# Nanobody mutations against a trypanosomatid ubiquitin-conjugating enzyme

The surface covered by this nanobody lay toward the C-terminal end of its target, a putative ubiquitin-conjugating enzyme from Trypanosomatidae. It consisted mainly of a helix rich in small side chains, the loop leading into it and the turn beyond it. All structures and binding outcomes described here were computational predictions, and none was measured.

Target sequence: MSVRTVRRANMDFARLTELAKSGSPTIRAVDMADENGATDHGDAFHWRVRVMPPAESIYHGTTYDILFTLSREDYPFKPPAVRVLTRIFNPMVSEDGAVCEGLLHNDDWKPTTPVPDVVAHVVKAIFVDYKIYAVLNERAAGVMATATPEEFKKHVQRTRASDARA

Starting nanobody: QVQLQESGGGLVQPGGSLRLSCAASGGTSDRYFLSWVRQAPGEGREWVSSILNSNGRTFYADSVKGRFTIARDNVKNTLYLLMDSLKSDDTAVYYCAKAEIYPGGRWTLHWGQGTQVTVSS

In silico complex, binder last:
Amino acid sequence: MSVRTVRRANMDFARLTELAKSGSPTIRAVDMADENGATDHGDAFHWRVRVMPPAESIYHGTTYDILFTLSREDYPFKPPAVRVLTRIFNPMVSEDGAVCEGLLHNDDWKPTTPVPDVVAHVVKAIFVDYKIYAVLNERAAGVMATATPEEFKKHVQRTRASDARA
Amino acid sequence: QVQLQESGGGLVQPGGSLRLSCAASGGTSDRYFLSWVRQAPGEGREWVSSILNSNGRTFYADSVKGRFTIARDNVKNTLYLLMDSLKSDDTAVYYCAKAEIYPGGRWTLHWGQGTQVTVSS
Repeated sequence: MSVRTVRRANMDFARLTELAKSGSPTIRAVDMADENGATDHGDAFHWRVRVMPPAESIYHGTTYDILFTLSREDYPFKPPAVRVLTRIFNPMVSEDGAVCEGLLHNDDWKPTTPVPDVVAHVVKAIFVDYKIYAVLNERAAGVMATATPEEFKKHVQRTRASDARA
Repeated sequence: QVQLQESGGGLVQPGGSLRLSCAASGGTSDRYFLSWVRQAPGEGREWVSSILNSNGRTFYADSVKGRFTIARDNVKNTLYLLMDSLKSDDTAVYYCAKAEIYPGGRWTLHWGQGTQVTVSS
């Protein structure tokens, strides 16, 4: 693990923290975390980012915690891995919170990409554009394909309300 | 305007096979699901299968996985449901549906008129 990788991870974390402090409508809190999203003994290679989905999203009104995991060996040349920690009813997110690696890999990642833009891309893909690169939750996909937005929102609200970590 | 017309329903014996077709035309979105949904007498609608237009990804309800196949012919603008190993529980009116997805988390839902499938000895 190089000094440059550690320095870059801390610099990018600080950029996200500044956004949250400056009153970003989307990024509400940023914490160092461990590999499971707990903040007791977090480090600069695990970012728990609390997001408010945009006002036009059917997910708007509650926050979602997203874990960004950085490669200790290759960051920033490899993108962060993304996992949704908060329970979510969404075709792109498995019941375990897994998100397809293709969300950030190859087409959208450059080592020079500003980290706020990385977070914004993830938020847009999950909560707004429904750019379904892979279906990781088939039940959610089936409901989206055959229900009105109002009915789909009921599933979203029910699933979010069931999240014990509130 | 989205127009959906199903065909290919009929009477078939248990263990048999059937292919449903849906002629799909119209619409304004470049992002949409095409789906099959079924409704048995006295029951609510049950999602069967969907295909996403942009990448051809298919998804299935657990009750039909391994037995049904959804497919699309982009040249003919036709959606198919290939049904194998049919059981009496598959008896229903089968509907073709299209969900057109728009930016900002909006979509519109369109339905066909349905085709009857009856599985009976």

Residues are numbered sequentially along each chain, without an antibody numbering scheme. In the starting model, the nanobody's Phe33 in CDR1, Phe59 in CDR2 and framework residues Val37 and Trp47 lay along the target helix. Ala99, Trp107 and Leu109 of CDR3 gathered around its far end. Each design was built on the best one so far, the incumbent, and compared with it.

## A99F+G104R

The computed verdict on A99F+G104R was strongly detrimental. In the incumbent, the nanobody's Ala99 rested against target Ala145, while its Gly104 only grazed target Glu56 and Val128. The variant could not be placed reliably, so its contacts were unknown. A phenyl ring may have been too large for a site that held a methyl group, or replacing glycine may have constrained CDR3, but the pair did not separate these possibilities.

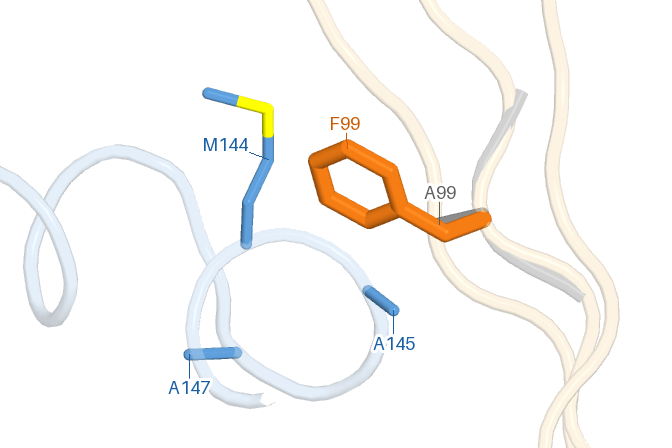
A99F laid onto the earlier design's pose, with the old side chain in gray, the new one in orange and target Met144, Ala145 and Ala147 in blue. Throughout, dashed lines are the polar contacts of just the one model drawn; the discussion ignores those that don't recur across predictions.

## R31N+W107R

R31N+W107R was predicted to impair binding. The nanobody's Trp107 had hydrogen-bonded to the backbone of target Met144 and Ala147 while lying against Met144, Thr148, Pro149 and Phe152. Arginine kept those bonds and also reached the backbone of Thr148, but lost the packing with Pro149 and Phe152.

In CDR1, Asn31 preserved the bond to the backbone of target Tyr130 and gave up contact with Lys131. New contacts from the nanobody's Phe33, Ile101 and Gly104 did not compensate. Losing the indole's broad face was a plausible cause, although R31N could have contributed.

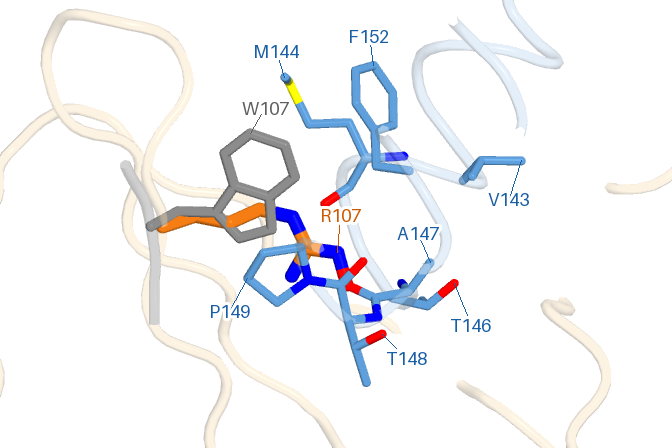
W107R beside the target stretch from Val143 to Pro149, together with Phe152.

## I101F+W107Y

Set against the incumbent, I101F+W107Y was modelled as a weaker binder. The nanobody's Ile101 had only brushed target Tyr130, and the variant gave no trustworthy pose to show where either new ring went. Tyrosine is aromatic and can donate a hydrogen bond, but its donor sits differently from that of tryptophan and may have matched the target backbone less well.

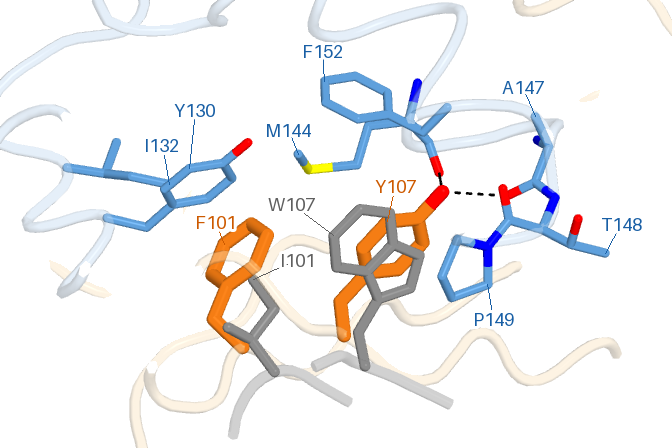
W107Y and I101F with target Tyr130, Ile132, Met144, Pro149 and Phe152.

## W107Q

With W107Q alone, predicted binding deteriorated. This design isolated the nanobody's position 107, although its geometry remained uncertain. Glutamine offers a side-chain donor but no ring to cover target Met144, Pro149 and Phe152, which suggested that hydrogen-bonding capacity was not enough here.

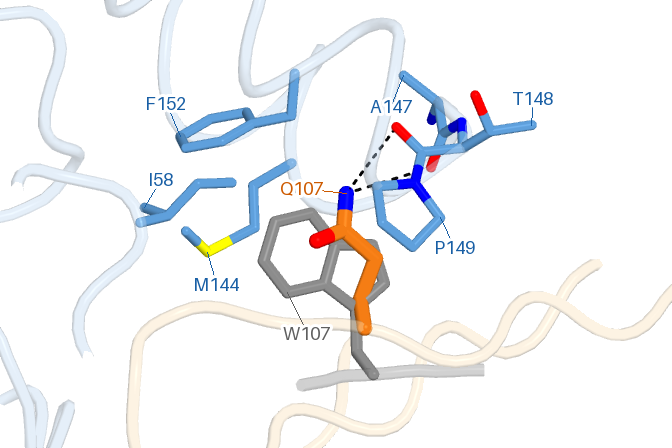
W107Q with target Ile58, Met144, Ala147, Thr148, Pro149 and Phe152.

## F33Y

F33Y was judged inconsequential for predicted binding, and the starting design remained the incumbent. Either ring at this CDR1 position sat against target Ile132, Met144 and Ala145. The site apparently had room for the hydroxyl, which gained no hydrogen bond to the target.

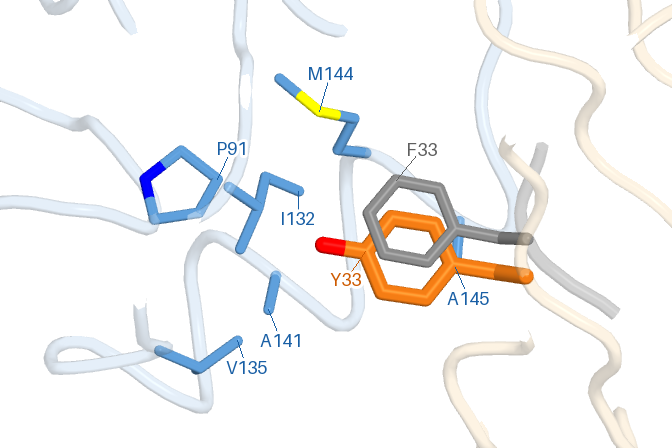
F33Y among target Ile132, Val135, Ala141, Met144 and Ala145.

## F33Y+F59L

F33Y+F59L came out of the calculation as a probable impairment. The nanobody's Phe59 had spanned target Val135, Glu138 and Ala141, where the loop entered the helix, and the variant yielded no dependable pose. Because F33Y alone had changed little, suspicion fell on F59L or on the combination. Leucine is hydrophobic, but its branched shape may have covered this patch less well than a flat ring.

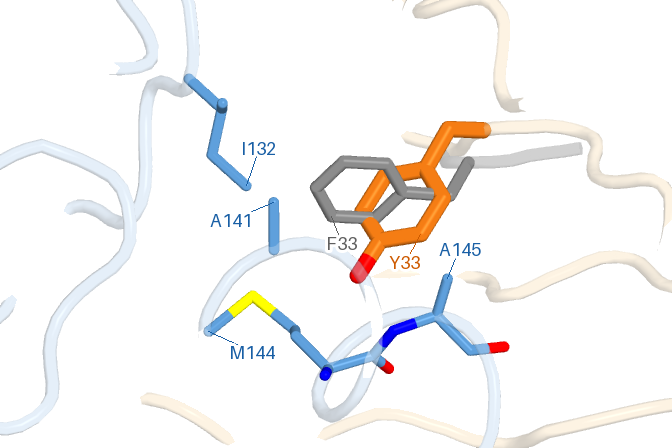
The F33Y mutation of this pair, with target Ile132, Ala141, Met144 and Ala145.

## N55W+W107L

The N55W+W107L variant was predicted to be a far weaker binder than the incumbent. Asn55 of CDR2 had been at the fringe of the interface, close to target Ile132 and Tyr133, and neither replacement could be located with confidence. Leucine at the nanobody's position 107 lacked both the indole surface and its donor, a likely cost. Whether the bulky Trp55 added to that cost was unresolved.

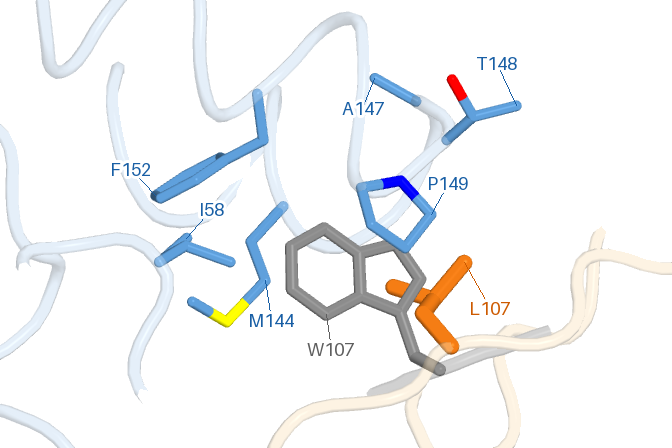
W107L laid onto the earlier design's pose, near target Met144, Ala147, Pro149 and Phe152.

## F33M+L109F

For F33M+L109F, computed binding deteriorated sharply. The nanobody's Phe33 had covered target Ile132, Met144 and Ala145, and its Leu109 had leaned on target Thr146 and Ala147. No reliable complex emerged. Exchanging a rigid ring for a flexible chain at one site and adding bulk at the other could each have disturbed the fit around the helix end.

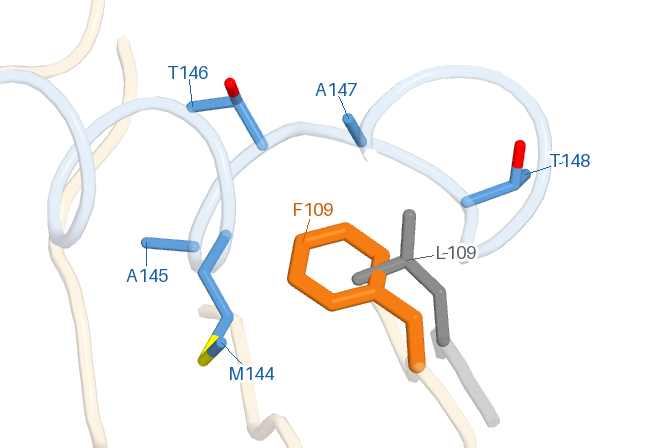
L109F beside target residues Met144 through Thr148.

## L109N

The prediction for L109N was detrimental. The variant's pose was unsettled, but this single mutation showed that the nanobody's Leu109 mattered in the models. Asparagine is similar in size and much more polar, so it was probably a poor substitute against the methyl groups of target Thr146 and Ala147.

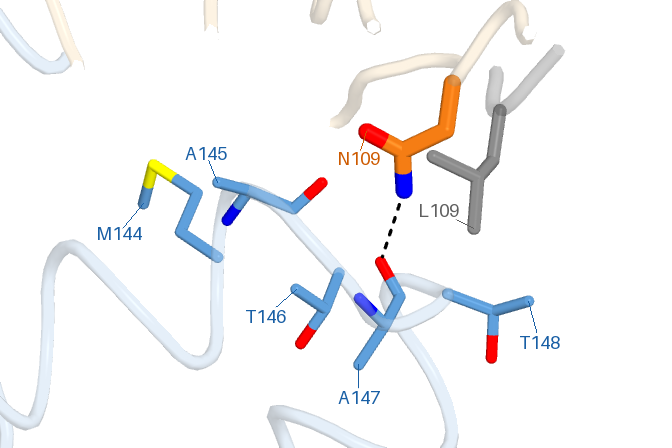
L109N with target Met144, Ala145, Thr146, Ala147 and Thr148.

## G105Y

G105Y was a predicted improvement and became the incumbent. Gly105 in CDR3 had made only glancing contact with target Val128 and Tyr130. The tyrosine settled against target Ile58, Tyr59, Phe127, Val128 and Tyr130, and hydrogen-bonded to Asn90 and the backbone of Ile126. Its own main chain also bonded to that of target Val128. In this setting, the gain probably came from covering a largely hydrophobic patch with a ring whose polar tip could find partners.

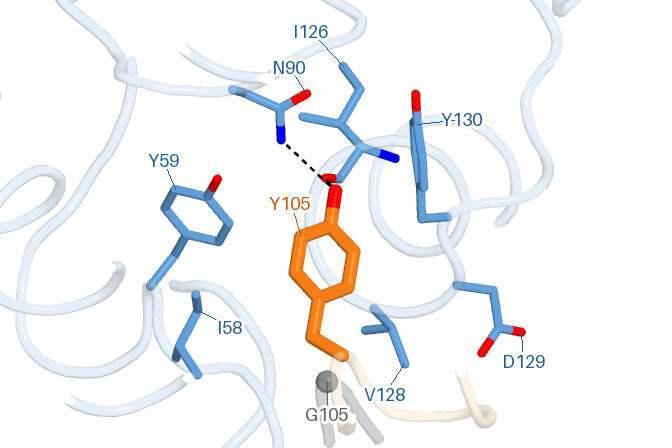
G105Y with target Ile58, Tyr59, Asn90, Ile126, Val128 and Tyr130.

## A99D

Set against the new incumbent, A99D was expected to bind far more weakly. The nanobody's Ala99 had faced target Ala145, and the aspartate variant could not be positioned with any certainty. Forcing a carboxylate into a close nonpolar contact would be costly in both space and lost hydration. Together with the earlier pair containing A99F, this suggested a site suited to a small, uncharged residue.

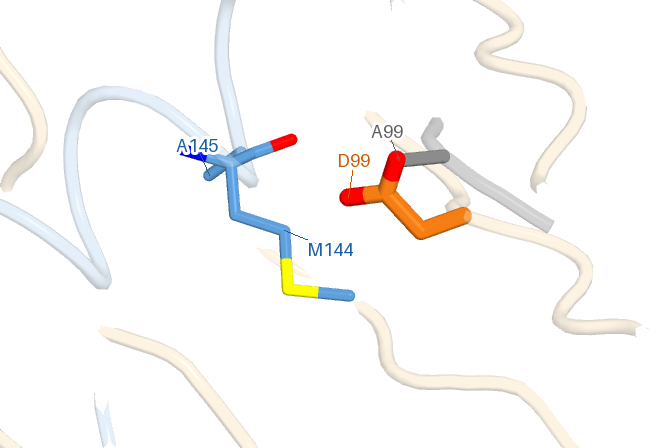
A99D opposite target Met144 and Ala145.

## F59Y+Y105W

With F59Y+Y105W, modelled binding declined. The nanobody's Trp105 still packed broadly, reaching target Pro91 and Met144 and bonding to the backbone of Phe127. However, it lost the tyrosine's hydrogen bonds to target Asn90, Ile126 and Val128.

In CDR2, the new Tyr59 touched target Val135 and Glu138 but no longer Ala141. Nearby, the nanobody's Arg57 lost its hold on Val135 and its salt bridge to Glu138. With both regions altered, the decline could not be assigned to either mutation.

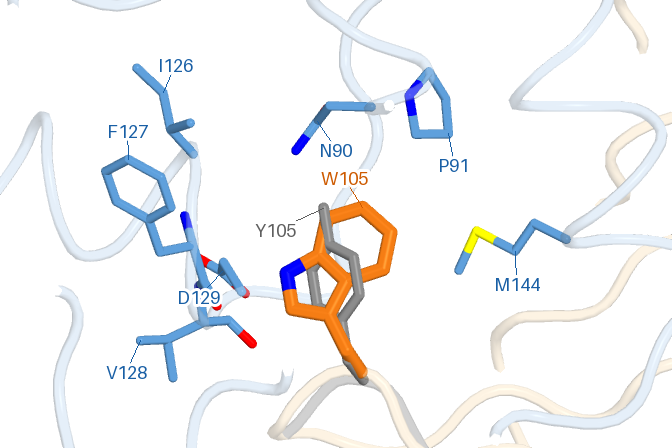
Y105W among target Asn90, Pro91, Ile126, Phe127, Val128 and Met144.

## W107F

The computed verdict on W107F was unfavorable. The nanobody's Phe107 retained the packing against target Met144, Thr148, Pro149 and Phe152 but lost the hydrogen bonds to the backbone of Met144 and Ala147. Elsewhere, its Gly104 gained main-chain bonds to target Ile58 and Val128, while its Leu52 and Arg57 lost packing with target Ile132 and Val135, respectively.

This result complemented the arginine variant, which had kept the bonds and lost part of the packing. The simplest inference was that tryptophan suited the site because it supplied both.

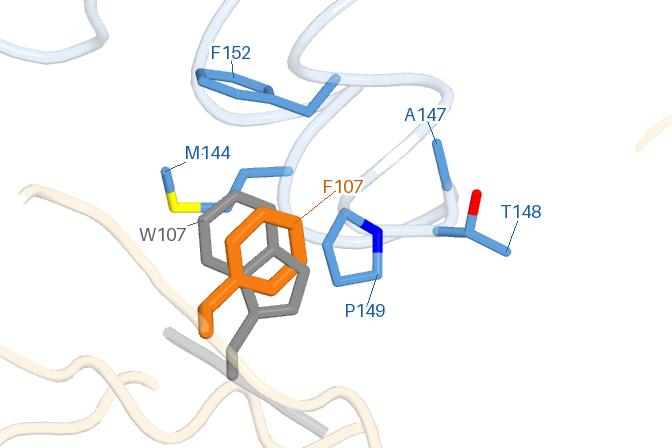
W107F with target Met144, Ala147, Thr148, Pro149 and Phe152.

## R57Y+I101L

R57Y+I101L was modelled as an improvement, and both mutations joined Tyr105 in the incumbent. Arg57 in CDR2 had lain against target Val135, bonded to its backbone and formed a salt bridge with Glu138. Tyrosine kept the Val135 packing and hydrogen-bonded to Glu138. In CDR3, Leu101 touched target Tyr130 and Met144, as isoleucine had in the outgoing incumbent.

The nanobody's Phe59 also gained contact with target Gly142, while its Lys65 lost a salt bridge to Glu138. Charge pairing with that glutamate therefore seemed dispensable. A closer fit along the helix may have helped, but neither mutation was tested alone.

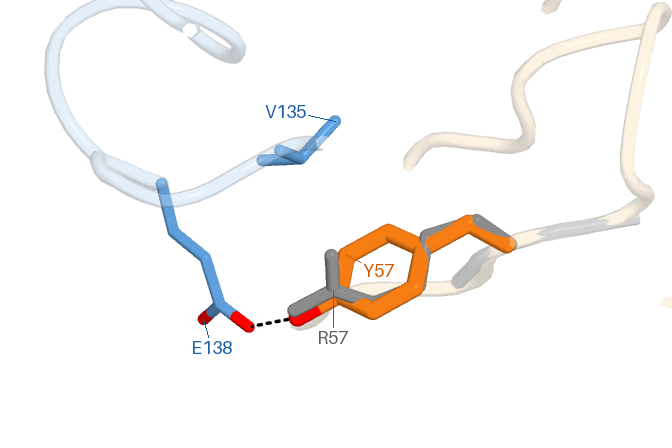
R57Y beside target Val135 and Glu138.

## F59T+L101I

Compared with the incumbent, F59T+L101I was a much weaker predicted binder. The nanobody's Phe59 had covered target Glu138, Ala141 and Gly142, whereas threonine scarcely reached Glu138. Returning to isoleucine at the nanobody's position 101 kept contact with target Tyr130 but lost Met144.

The nanobody's Phe33 also slipped off target Ala141, and its Tyr57 lost the bond to Glu138, although its Lys65 regained the salt bridge. Alanine and glycine leave a low patch on a helix that a ring can cover well. Losing that ring was a plausible explanation, consistent with the F59L pair, though L101I may have shared the cost.

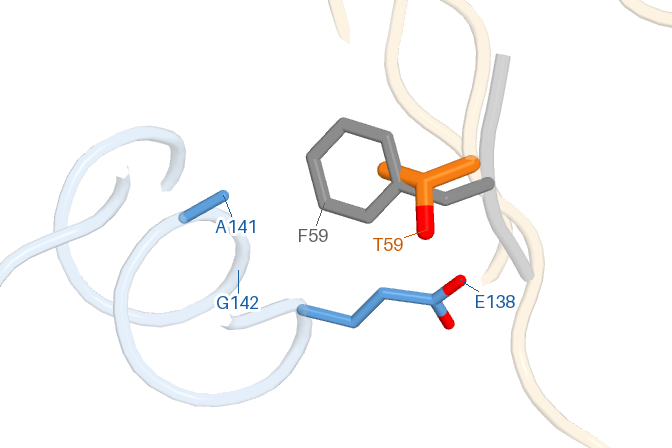
F59T facing target Glu138, Ala141 and Gly142.

## R31T+Y105G

With R31T+Y105G, predicted binding improved, and this design became the incumbent. Thr31 in CDR1 rested on target Lys131, as arginine had. Glycine at the nanobody's position 105 gave up packing with target Ile58, Tyr59, Phe127 and Met144, along with the bonds to Asn90 and Ile126, and only skimmed the surface. The nanobody's Leu101 gained contact with target Ile132.

The contacts did not readily explain this result, particularly since G105Y had helped earlier. Glycine may have let CDR3 settle differently with Leu101 present, or R31T may have outweighed a loss at position 105.

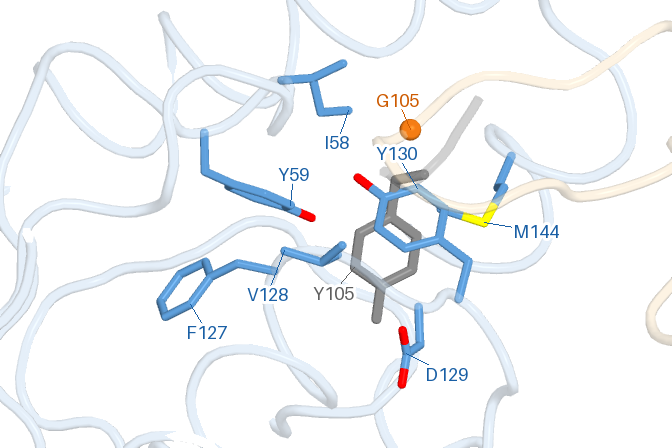
Y105G with target Ile58, Tyr59, Phe127, Val128, Tyr130 and Met144.

## R31T+R57Y+I101L and what the target favored

The best design overall carried R31T+R57Y+I101L, with position 105 back at its starting glycine. It was predicted to bind far better than the starting nanobody, and its interface was modelled with confidence.

Final nanobody: QVQLQESGGGLVQPGGSLRLSCAASGGTSDTYFLSWVRQAPGEGREWVSSILNSNGYTFYADSVKGRFTIARDNVKNTLYLLMDSLKSDDTAVYYCAKAELYPGGRWTLHWGQGTQVTVSS

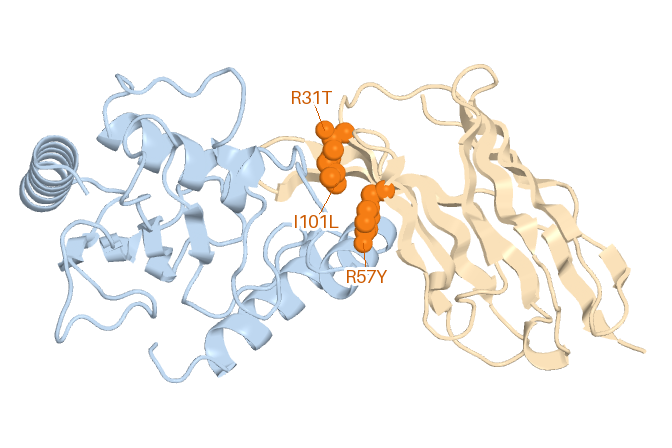
The whole final complex, with the target in pale blue, the nanobody in pale orange and the side chains that differ from the start as orange spheres.

The predictions favored a close, largely nonpolar fit around the end of the target helix. The clearest preferences were in CDR3. Trp107 combined packing on target Met144, Pro149 and Phe152 with hydrogen bonds to the target backbone, a small Ala99 faced target Ala145, and an aliphatic Leu109 met target Thr146 and Ala147.

Along the helix and the preceding loop, the models favored aromatic side chains on the nanobody: phenylalanine or tyrosine at 33, phenylalanine at 59 over target Ala141 and Gly142, and tyrosine at 57 beside target Val135 and Glu138. The evidence for Phe59 and Tyr57 came only from paired mutations, as did that for the nanobody's Leu101 and Thr31. Tyrosine at its position 105 helped in one background, but the best design did without it, so more contact did not always mean stronger predicted binding.

The predictions argued against replacing the nanobody's Trp107, even with another aromatic, and against putting a charge at 99 or a polar side chain at 109. Less directly, they also discouraged adding bulk at 99 or 109 and removing the rings at 33 and 59.